One glutamate sets the character of this site. It sits in a target strand, just after a phenylalanine and two residues before another glutamate, and the starting binder meets it with charge, packing and a backbone hydrogen bond all at once. The target is an intracellular proteinase inhibitor BsuPI domain-containing protein from Bacteroidota, possibly only one domain of it.

Target sequence: MLLFSSYTVTAQRGYTEFETEDNMMVMYRWQRATFFKKDSDAVLNLRVTNQNETAVNWTYIVGFYEKGILVYQSEKNQLCFKPGQTRRGGLAGLRFSLEGMKQEDTEKEGFAWDFVTFDVEEVDSCN

The binder is a nanobody, numbered sequentially along the chain shown.

Starting binder sequence: QVQLQESGGGLVQPGGSLRLSCAASGFTLSPSNVGWFRQAPGKEREFVAASRLIRGYTNYADSVKGRFTISTDNAKNTVYLQMNSLNSGDTAVYYCAAGYPSSPPISREDAFDYWGQGTQVTVSS

Backbone model:
């Protein structure tokens, strides 16, 4: 009776819902770059799900802002999603950091992240 | 100092249309977040429509989708809410909101830094 509650929850903990735009559901969390070092750089981790019924190419640029001033901008990235596919992690290109920026900096009033570019294009398949 | 000034509210019959305007001073709307919220008597303020202008993303409350359209005129530093097919449930004070790029979703009040004083919209026969 209690066994099935322990397997389904742990993989989703700590992510905050951002927005769903063009049926791309975005969730995020801030983590330390080195888990064991409290003073290591803060890393934005994205978890993105394609809720379209088609494969899509998603083109994106991430920005960090301090009181409305862009202080970090990622390179332009593109990632293909199969219908219903979730992607996350650094190998997928979904981790972002600014050298020297710590977790406490992300908690300051006036700090924010957002997309600078968010473009979804339907494709026949990912390959 | 930043000021947001709504206008265009008033009395309208069911099925009618209104266009609300919100002129900003002391703050450039592009590339900002902009939004509209409303508060009916005795209710909490609720989300209506918002946009992240830098990329043209828009979001609408389910109750207004297809009837309301948010838009902007950057030359006039003004955001609009076109309201069509109005019904009595749309009666409320409408507030303009604006802010810098934000981590909270733009459907949330804490995504916005600046607020207008509101304009009354009343839908009655």

The glutamate is E19 of the target. From the binder's CDR2, R52 forms salt bridges with E19 and D114, R55 reaches E19, E21 and D114, and Y57 packs on E19 and E21. From CDR3, Y100 lies on K67 and G68, P101 on Y65, and P105 on F18 and E19, while S103 hydrogen-bonds to the backbone of W113 and the backbone of I106 bonds to E19. Structures and outcomes alike are a computational model's predictions, not observations.

The first design combines R to Y at position 55, P to R at position 101, S to R at position 102 and I to Y at position 106. By the model's reckoning, it is a far weaker binder than the starting design, which stays the best design so far. R55 had paired with three target acids, bonded to the backbone of F115 and packed on F118. The new side chains have no reliable placement, but losing the positive charge at 55 is a likely cost.

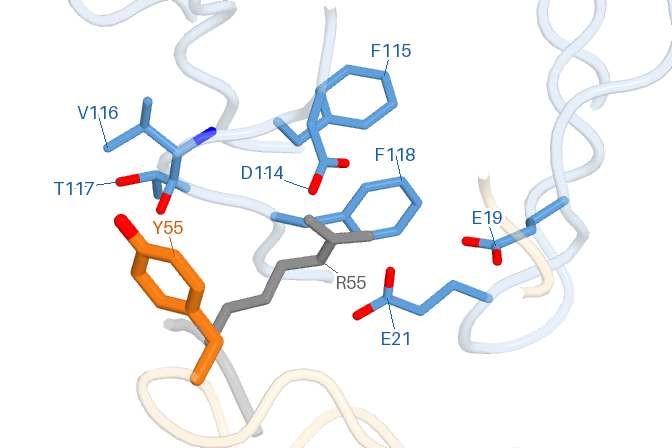
R to Y at position 55, laid onto the earlier design's pose, near target E19, E21, D114, F115, V116, T117 and F118; old side chain gray, new one orange, target residues blue. Throughout, dashed lines are the polar contacts of just the one model drawn; the text counts only contacts that most of the models share.

The next design carries Y to H at position 57 and I to V at position 106. Of the two, this variant and the best design so far, the better predicted binder is the best design so far, by a wide margin, so it is kept. H57 hydrogen-bonds to E21 and packs there but leaves E19, and V106 loses its backbone bond to E19. R55 also gives up its salt bridges with E19 and D114. N59 gains a bond to E19, which probably doesn't make up for the lost charge pairing.

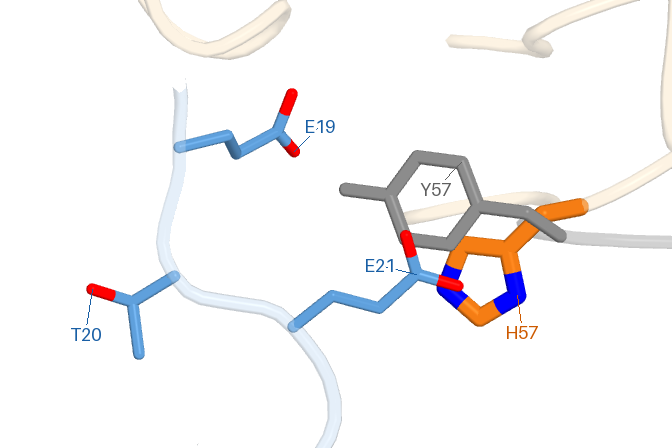
Y to H at position 57, with target residues E19, T20 and E21.

Next come R to N at position 52 and P to W at position 101. The variant looks like a much worse binder than the best design so far in the prediction, and is set aside. R52 packs on F18 and D114 and pairs with E19 and D114; P101 rests on Y65. The model gives no trustworthy position for either replacement. Asparagine is uncharged, so it can't form those salt bridges, a plausible part of the loss.

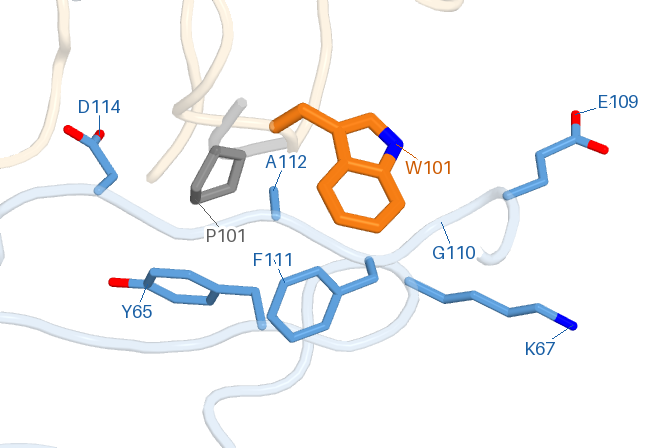
P to W at position 101, laid onto the earlier design's pose, near target Y65, K67, E109, G110, F111, A112 and D114.

The mutations now are R to H at position 55 and Y to D at position 100. With both in place, the binder is predicted to bind the target far less readily, and the best design so far is unchanged. Histidine is smaller than arginine and usually uncharged, so it probably answers the acids around position 55 poorly. Y100 had packed on K67 and G68, but the uncertain pose can't show what D100 does instead.

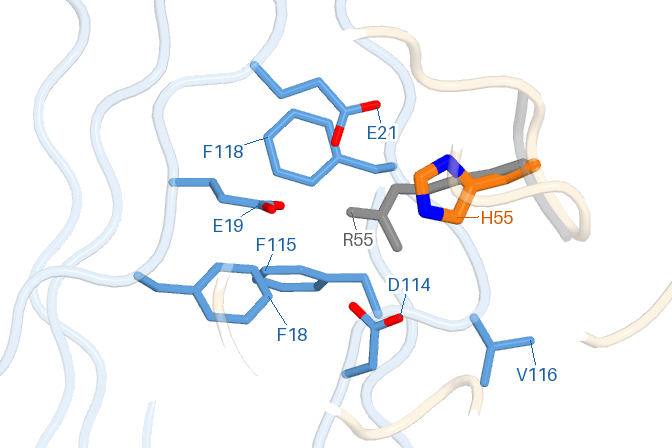
R to H at position 55, laid onto the earlier design's pose, near target F18, E19, E21, D114, F115, V116 and F118.

Adding Y to L at position 100 and P to R at position 101 should make binding tighter, by the model's prediction, and this becomes the best design so far. The contacts don't explain why. L100 only grazes F111, R101 finds no lasting partner, and R55 keeps its salt bridge with E21 but loses those with E19 and D114. In exchange, R52 packs on E19, I54 on D114 and R55 on V116.

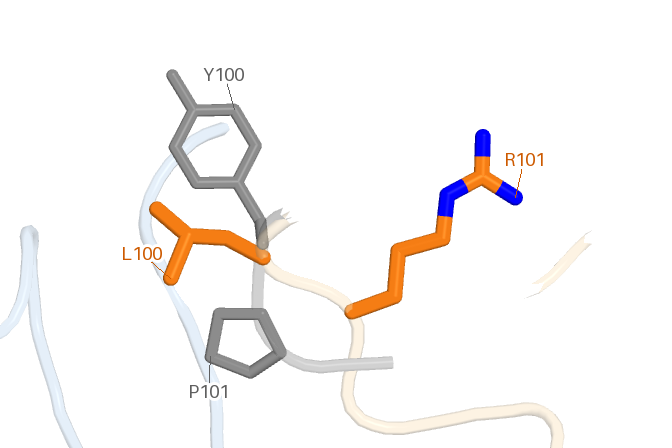
Y to L at position 100 and P to R at position 101, with the old binder laid onto the new pose and no target residue close enough to be drawn.

Swapping in R to K at position 55 and I to L at position 106 is predicted to leave the binder a far weaker one, so neither mutation is carried forward. R55 now pairs with E21 and packs along F115, V116, T117 and F118, while the backbone of I106 holds E19. The new pose is too uncertain to read. Lysine keeps the positive charge, so charge alone seems not to be enough here; arginine's broader hydrogen-bonding group may matter.

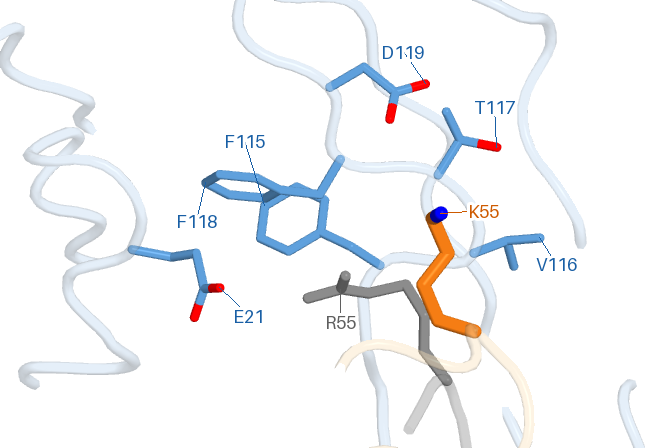
R to K at position 55, with target residues E21, F115, V116, T117, F118 and D119.

The following design has R to K at position 52 and P to A at position 105. By the model's reckoning, it is a far weaker binder than the best design so far, which stands. K52 still packs on E19 but moves its salt bridge from there to D114 and leaves F18. A105 makes only slight contact with E19, where P105 packed on E17. S103 also loses its bond and packing with Y28. A smaller side chain at 105 probably offers less surface, though the two mutations can't be separated.

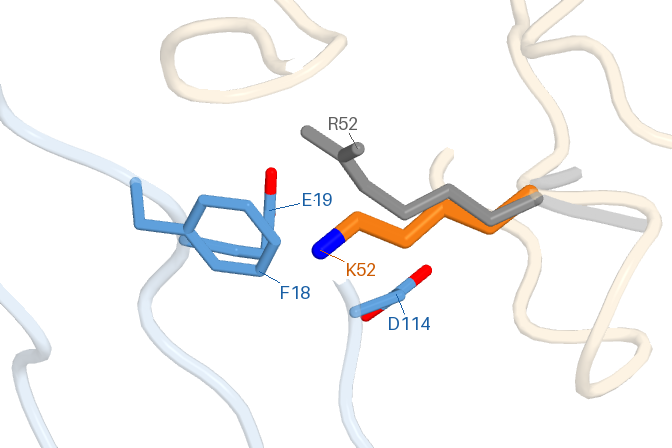
R to K at position 52, with target residues F18, E19 and D114.

Four mutations follow: Y to F at position 57, S to G at position 102, P to R at position 105 and Y to T at position 114. Of the two, this variant and the best design so far, the better predicted binder is clearly the best design so far, which is retained. F57 keeps its packing on E19 and E21 without the hydrogen bond to E19. R105 gains packing on Y7 and backbone bonds to F18 and E19. G102 has no side chain to bond to the backbone of W113, and S103 loses Y28. These mixed changes don't account for so large a drop.

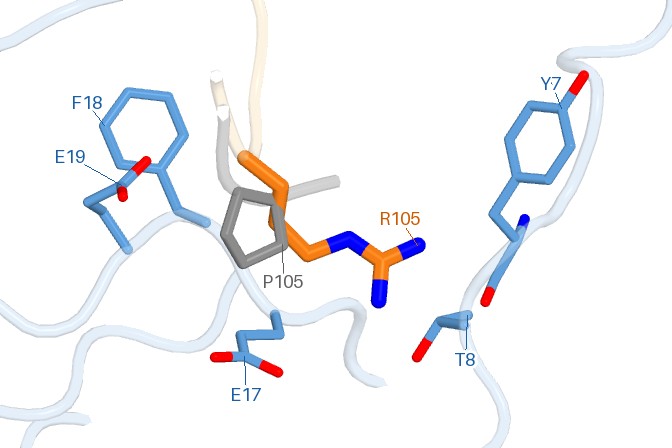
P to R at position 105, with target residues Y7, T8, E17, F18 and E19.

P to T at position 31, in CDR1, joins R to L at position 52. The variant looks like a far worse binder in the prediction, and the best design so far doesn't change. P31 had packed on G68, and R52 on F18 and E19 with a salt bridge to E19. Neither new side chain can be placed securely, but leucine has no charge to offer E19, which likely hurts.

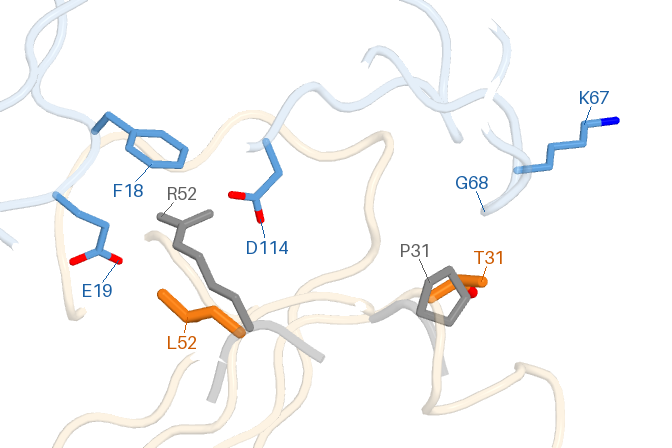
R to L at position 52 and P to T at position 31, laid onto the earlier design's pose, near target F18, E19, K67, G68 and D114.

CDR3 then takes R to P at position 101, S to E at position 103, P to I at position 104 and I to L at position 106. With these, the binder is predicted to bind the target more readily, and all four are carried forward. The pose shifts. P101 packs on Y65, and E103 packs on F18, Y28 and W113 while bonding to the backbone of W113 through both its side chain and its own backbone. L106 keeps the backbone bond to E19; I104 touches nothing steadily. The longer, polar E103 may help, but the gain belongs to the group.

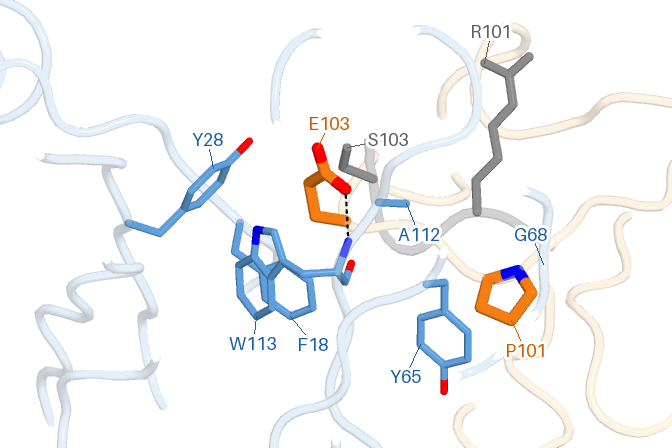
S to E at position 103 and R to P at position 101, with the old binder laid onto the new pose, near target F18, Y28, Y65, G68, A112 and W113.

Adding Y to F at position 57 and L to V at position 100 should make binding no different, as the model predicts it, and the best design so far is left as it was. F57 loses the hydrogen bond to E19 but still packs on E19 and E21. V100 holds G68 and lets go of K67. The ring at 57 probably matters more than its hydroxyl in this setting.

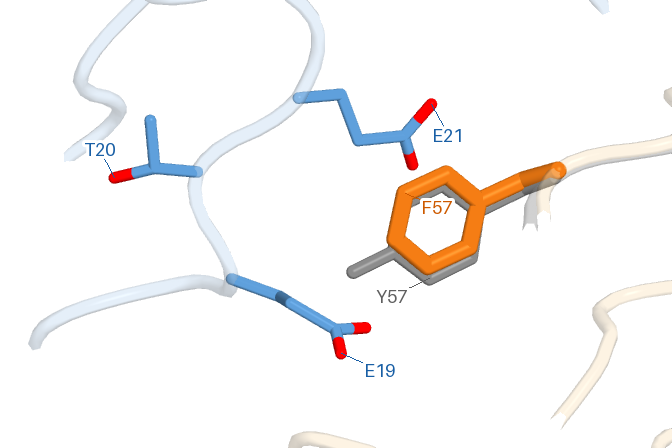
Y to F at position 57, with target residues E19, T20 and E21.

Swapping in S to T at position 102 and L to A at position 106 is predicted to leave a far weaker binder, so both are dropped. S102 only brushes A112, W113 and D114, and L106 bonds to E19 through its backbone. No new contacts can be read with confidence. Alanine's smaller side chain may fill the space at 106 less well, but the pair doesn't show which mutation is costly.

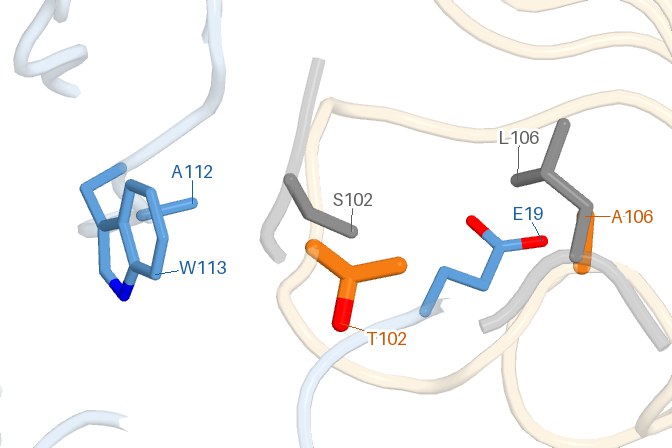
S to T at position 102 and L to A at position 106, with target residues E19, A112 and W113.

Y to M at position 57 comes with P to W at position 101. By the model's reckoning, this is a far weaker binder than the best design so far, which remains in place. Y57 had bonded to E19 and packed on both glutamates; P101 had packed on Y65. The replacements can't be located reliably. Methionine has neither ring nor hydroxyl, and tryptophan is much bulkier than proline, so either could contribute.

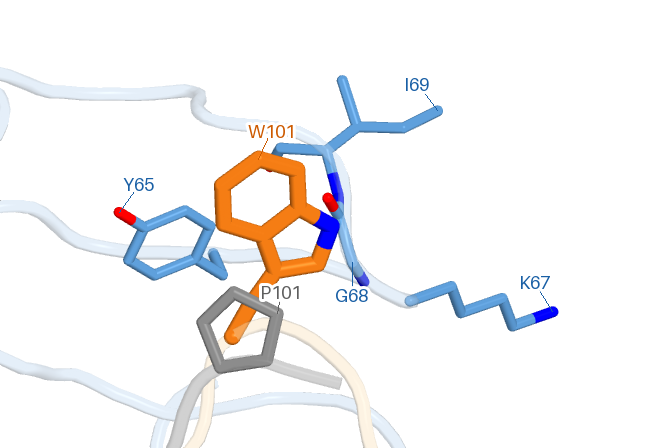
P to W at position 101, laid onto the earlier design's pose, near target Y65, K67, G68 and I69.

The next pair is S to P at position 30 and S to T at position 102. Of the two, this variant and the best design so far, the better predicted binder is the variant, which takes over as the best design so far. P30 makes no steady contact, as S30 made none, and T102 adds only a light touch on F18. Nearby, L29 and P101 both come to pack on G68. That extra packing may help, but it doesn't show which mutation matters.

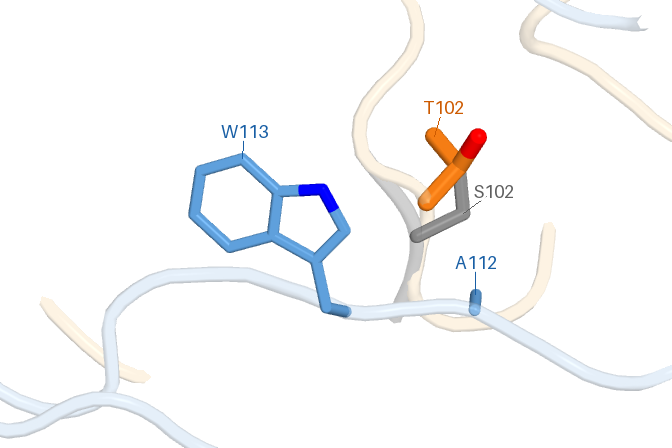
S to T at position 102, with target residues A112 and W113.

Now L to H at position 29, R to L at position 55, P to H at position 101 and E to M at position 103 go in together. The variant looks like a much worse binder by prediction, and none of the four is kept. R55 had paired with E21 and D114, and E103 had bonded to W113's backbone. The new arrangement is unresolved, but L55 and M103 both replace charged side chains with ones that can't make those polar contacts, a likely weakness.

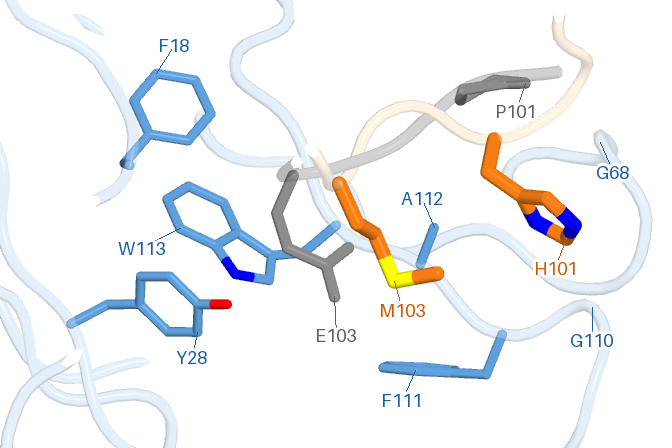
E to M at position 103 and P to H at position 101, laid onto the earlier design's pose, near target F18, Y28, G68, G110, F111, A112 and W113.

L to Y at position 29, I to P at position 54, L to V at position 100 and E to D at position 103 make up the following design. With them, the binder is predicted to bind less readily, a plain loss, and the best design so far holds. Y29 leaves G68, and V100 leaves K67. D103 still bonds to W113's backbone through its side chain but loses Y28 and the backbone-to-backbone bond. Aspartate has the same charge as glutamate on a shorter side chain, so reach may be part of the problem.

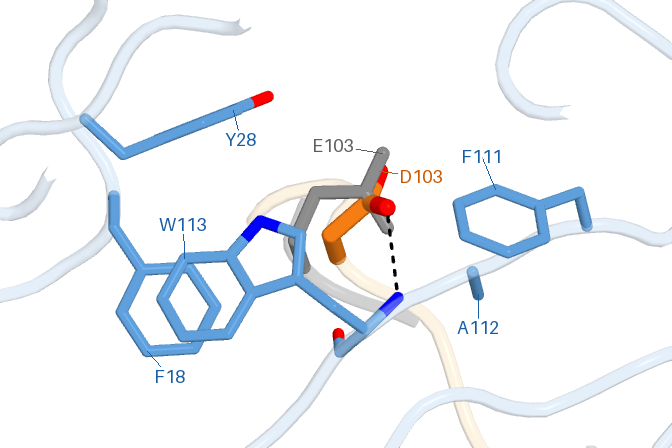
E to D at position 103, with target residues F18, Y28, F111, A112 and W113.

Adding G to D at position 56, E to S at position 103, L to A at position 106 and R to E at position 108 should make binding far weaker, the model predicts, and the best design so far is untouched. S103 keeps the backbone-to-backbone bond with W113 but loses the side-chain bond and Y28. A106 keeps its backbone bond to E19, so that bond alone doesn't secure binding. E108 trades a hydrogen bond to S5 for packing on Y7. The shorter serine probably costs contact, among other changes.

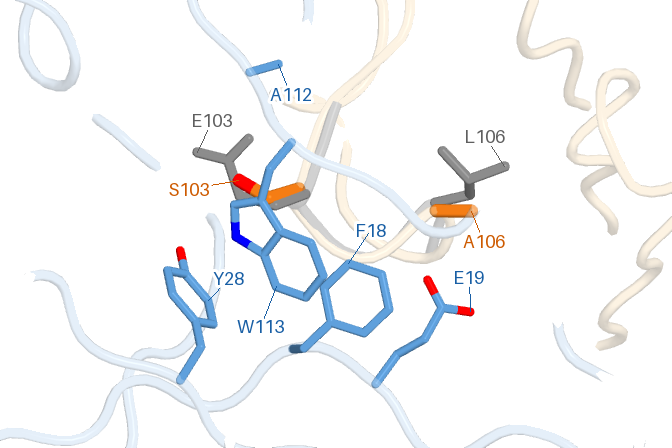
E to S at position 103 and L to A at position 106, with target residues F18, E19, Y28, A112 and W113.

R to L at position 52, R to D at position 55, Y to V at position 57 and I to F at position 104 are tried together. Swapping them in is predicted to leave a far weaker binder, and they are not adopted. The mutations remove both arginines that pair with the target's acids, along with the ring over E19 and E21. The pose is unclear, but D55 would place negative charge near E21 and D114, where repulsion is likely.

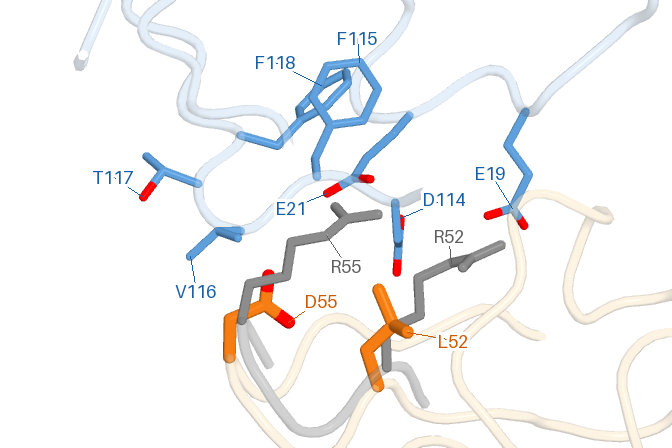
R to D at position 55 and R to L at position 52, laid onto the earlier design's pose, near target E19, E21, D114, F115, V116, T117 and F118.

The overall best is therefore the design that added P30 and T102 to the earlier CDR3 changes. It is predicted to bind far better than the starting design.

Final binder sequence: QVQLQESGGGLVQPGGSLRLSCAASGFTLPPSNVGWFRQAPGKEREFVAASRLIRGYTNYADSVKGRFTISTDNAKNTVYLQMNSLNSGDTAVYYCAAGLPTEIPLSREDAFDYWGQGTQVTVSS

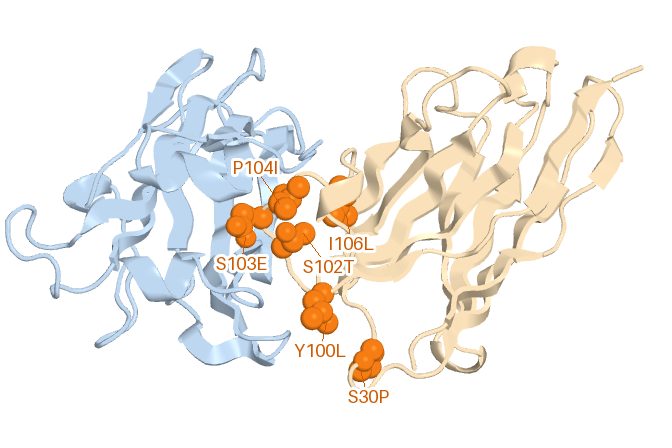
The whole final complex, with the target pale blue, the binder pale orange and the side chains that differ from the start shown as orange spheres.

This target presents acids beside aromatic residues, and the predictions favor a binder that answers both. Keep arginine at 52 and 55, facing E19, E21 and D114. Every replacement tried there fell far behind, lysine included, though always alongside other mutations. At 57, favor an aromatic ring: phenylalanine held level in one pairing, while histidine, methionine and valine all came in losing combinations.

In CDR3, a modest hydrophobic side chain suits 100, against K67 and G68; leucine is in the final design, and valine held level once. Proline at 101 packs on Y65 and G68, and the designs with tryptophan or histidine there did badly. Arginine at 101 had mixed results. Glutamate at 103 is favored for F18, Y28 and W113, over the shorter aspartate and serine or the uncharged methionine. Leucine at 106 goes with the backbone bond to E19, and alanine is best avoided. Threonine at 102 is acceptable in the right company, and proline at 105 is the safer choice over alanine or arginine. Because mutations came in groups, these are preferences to test one at a time, above all at 30 and 104, where the final side chains make no steady contact to explain their place.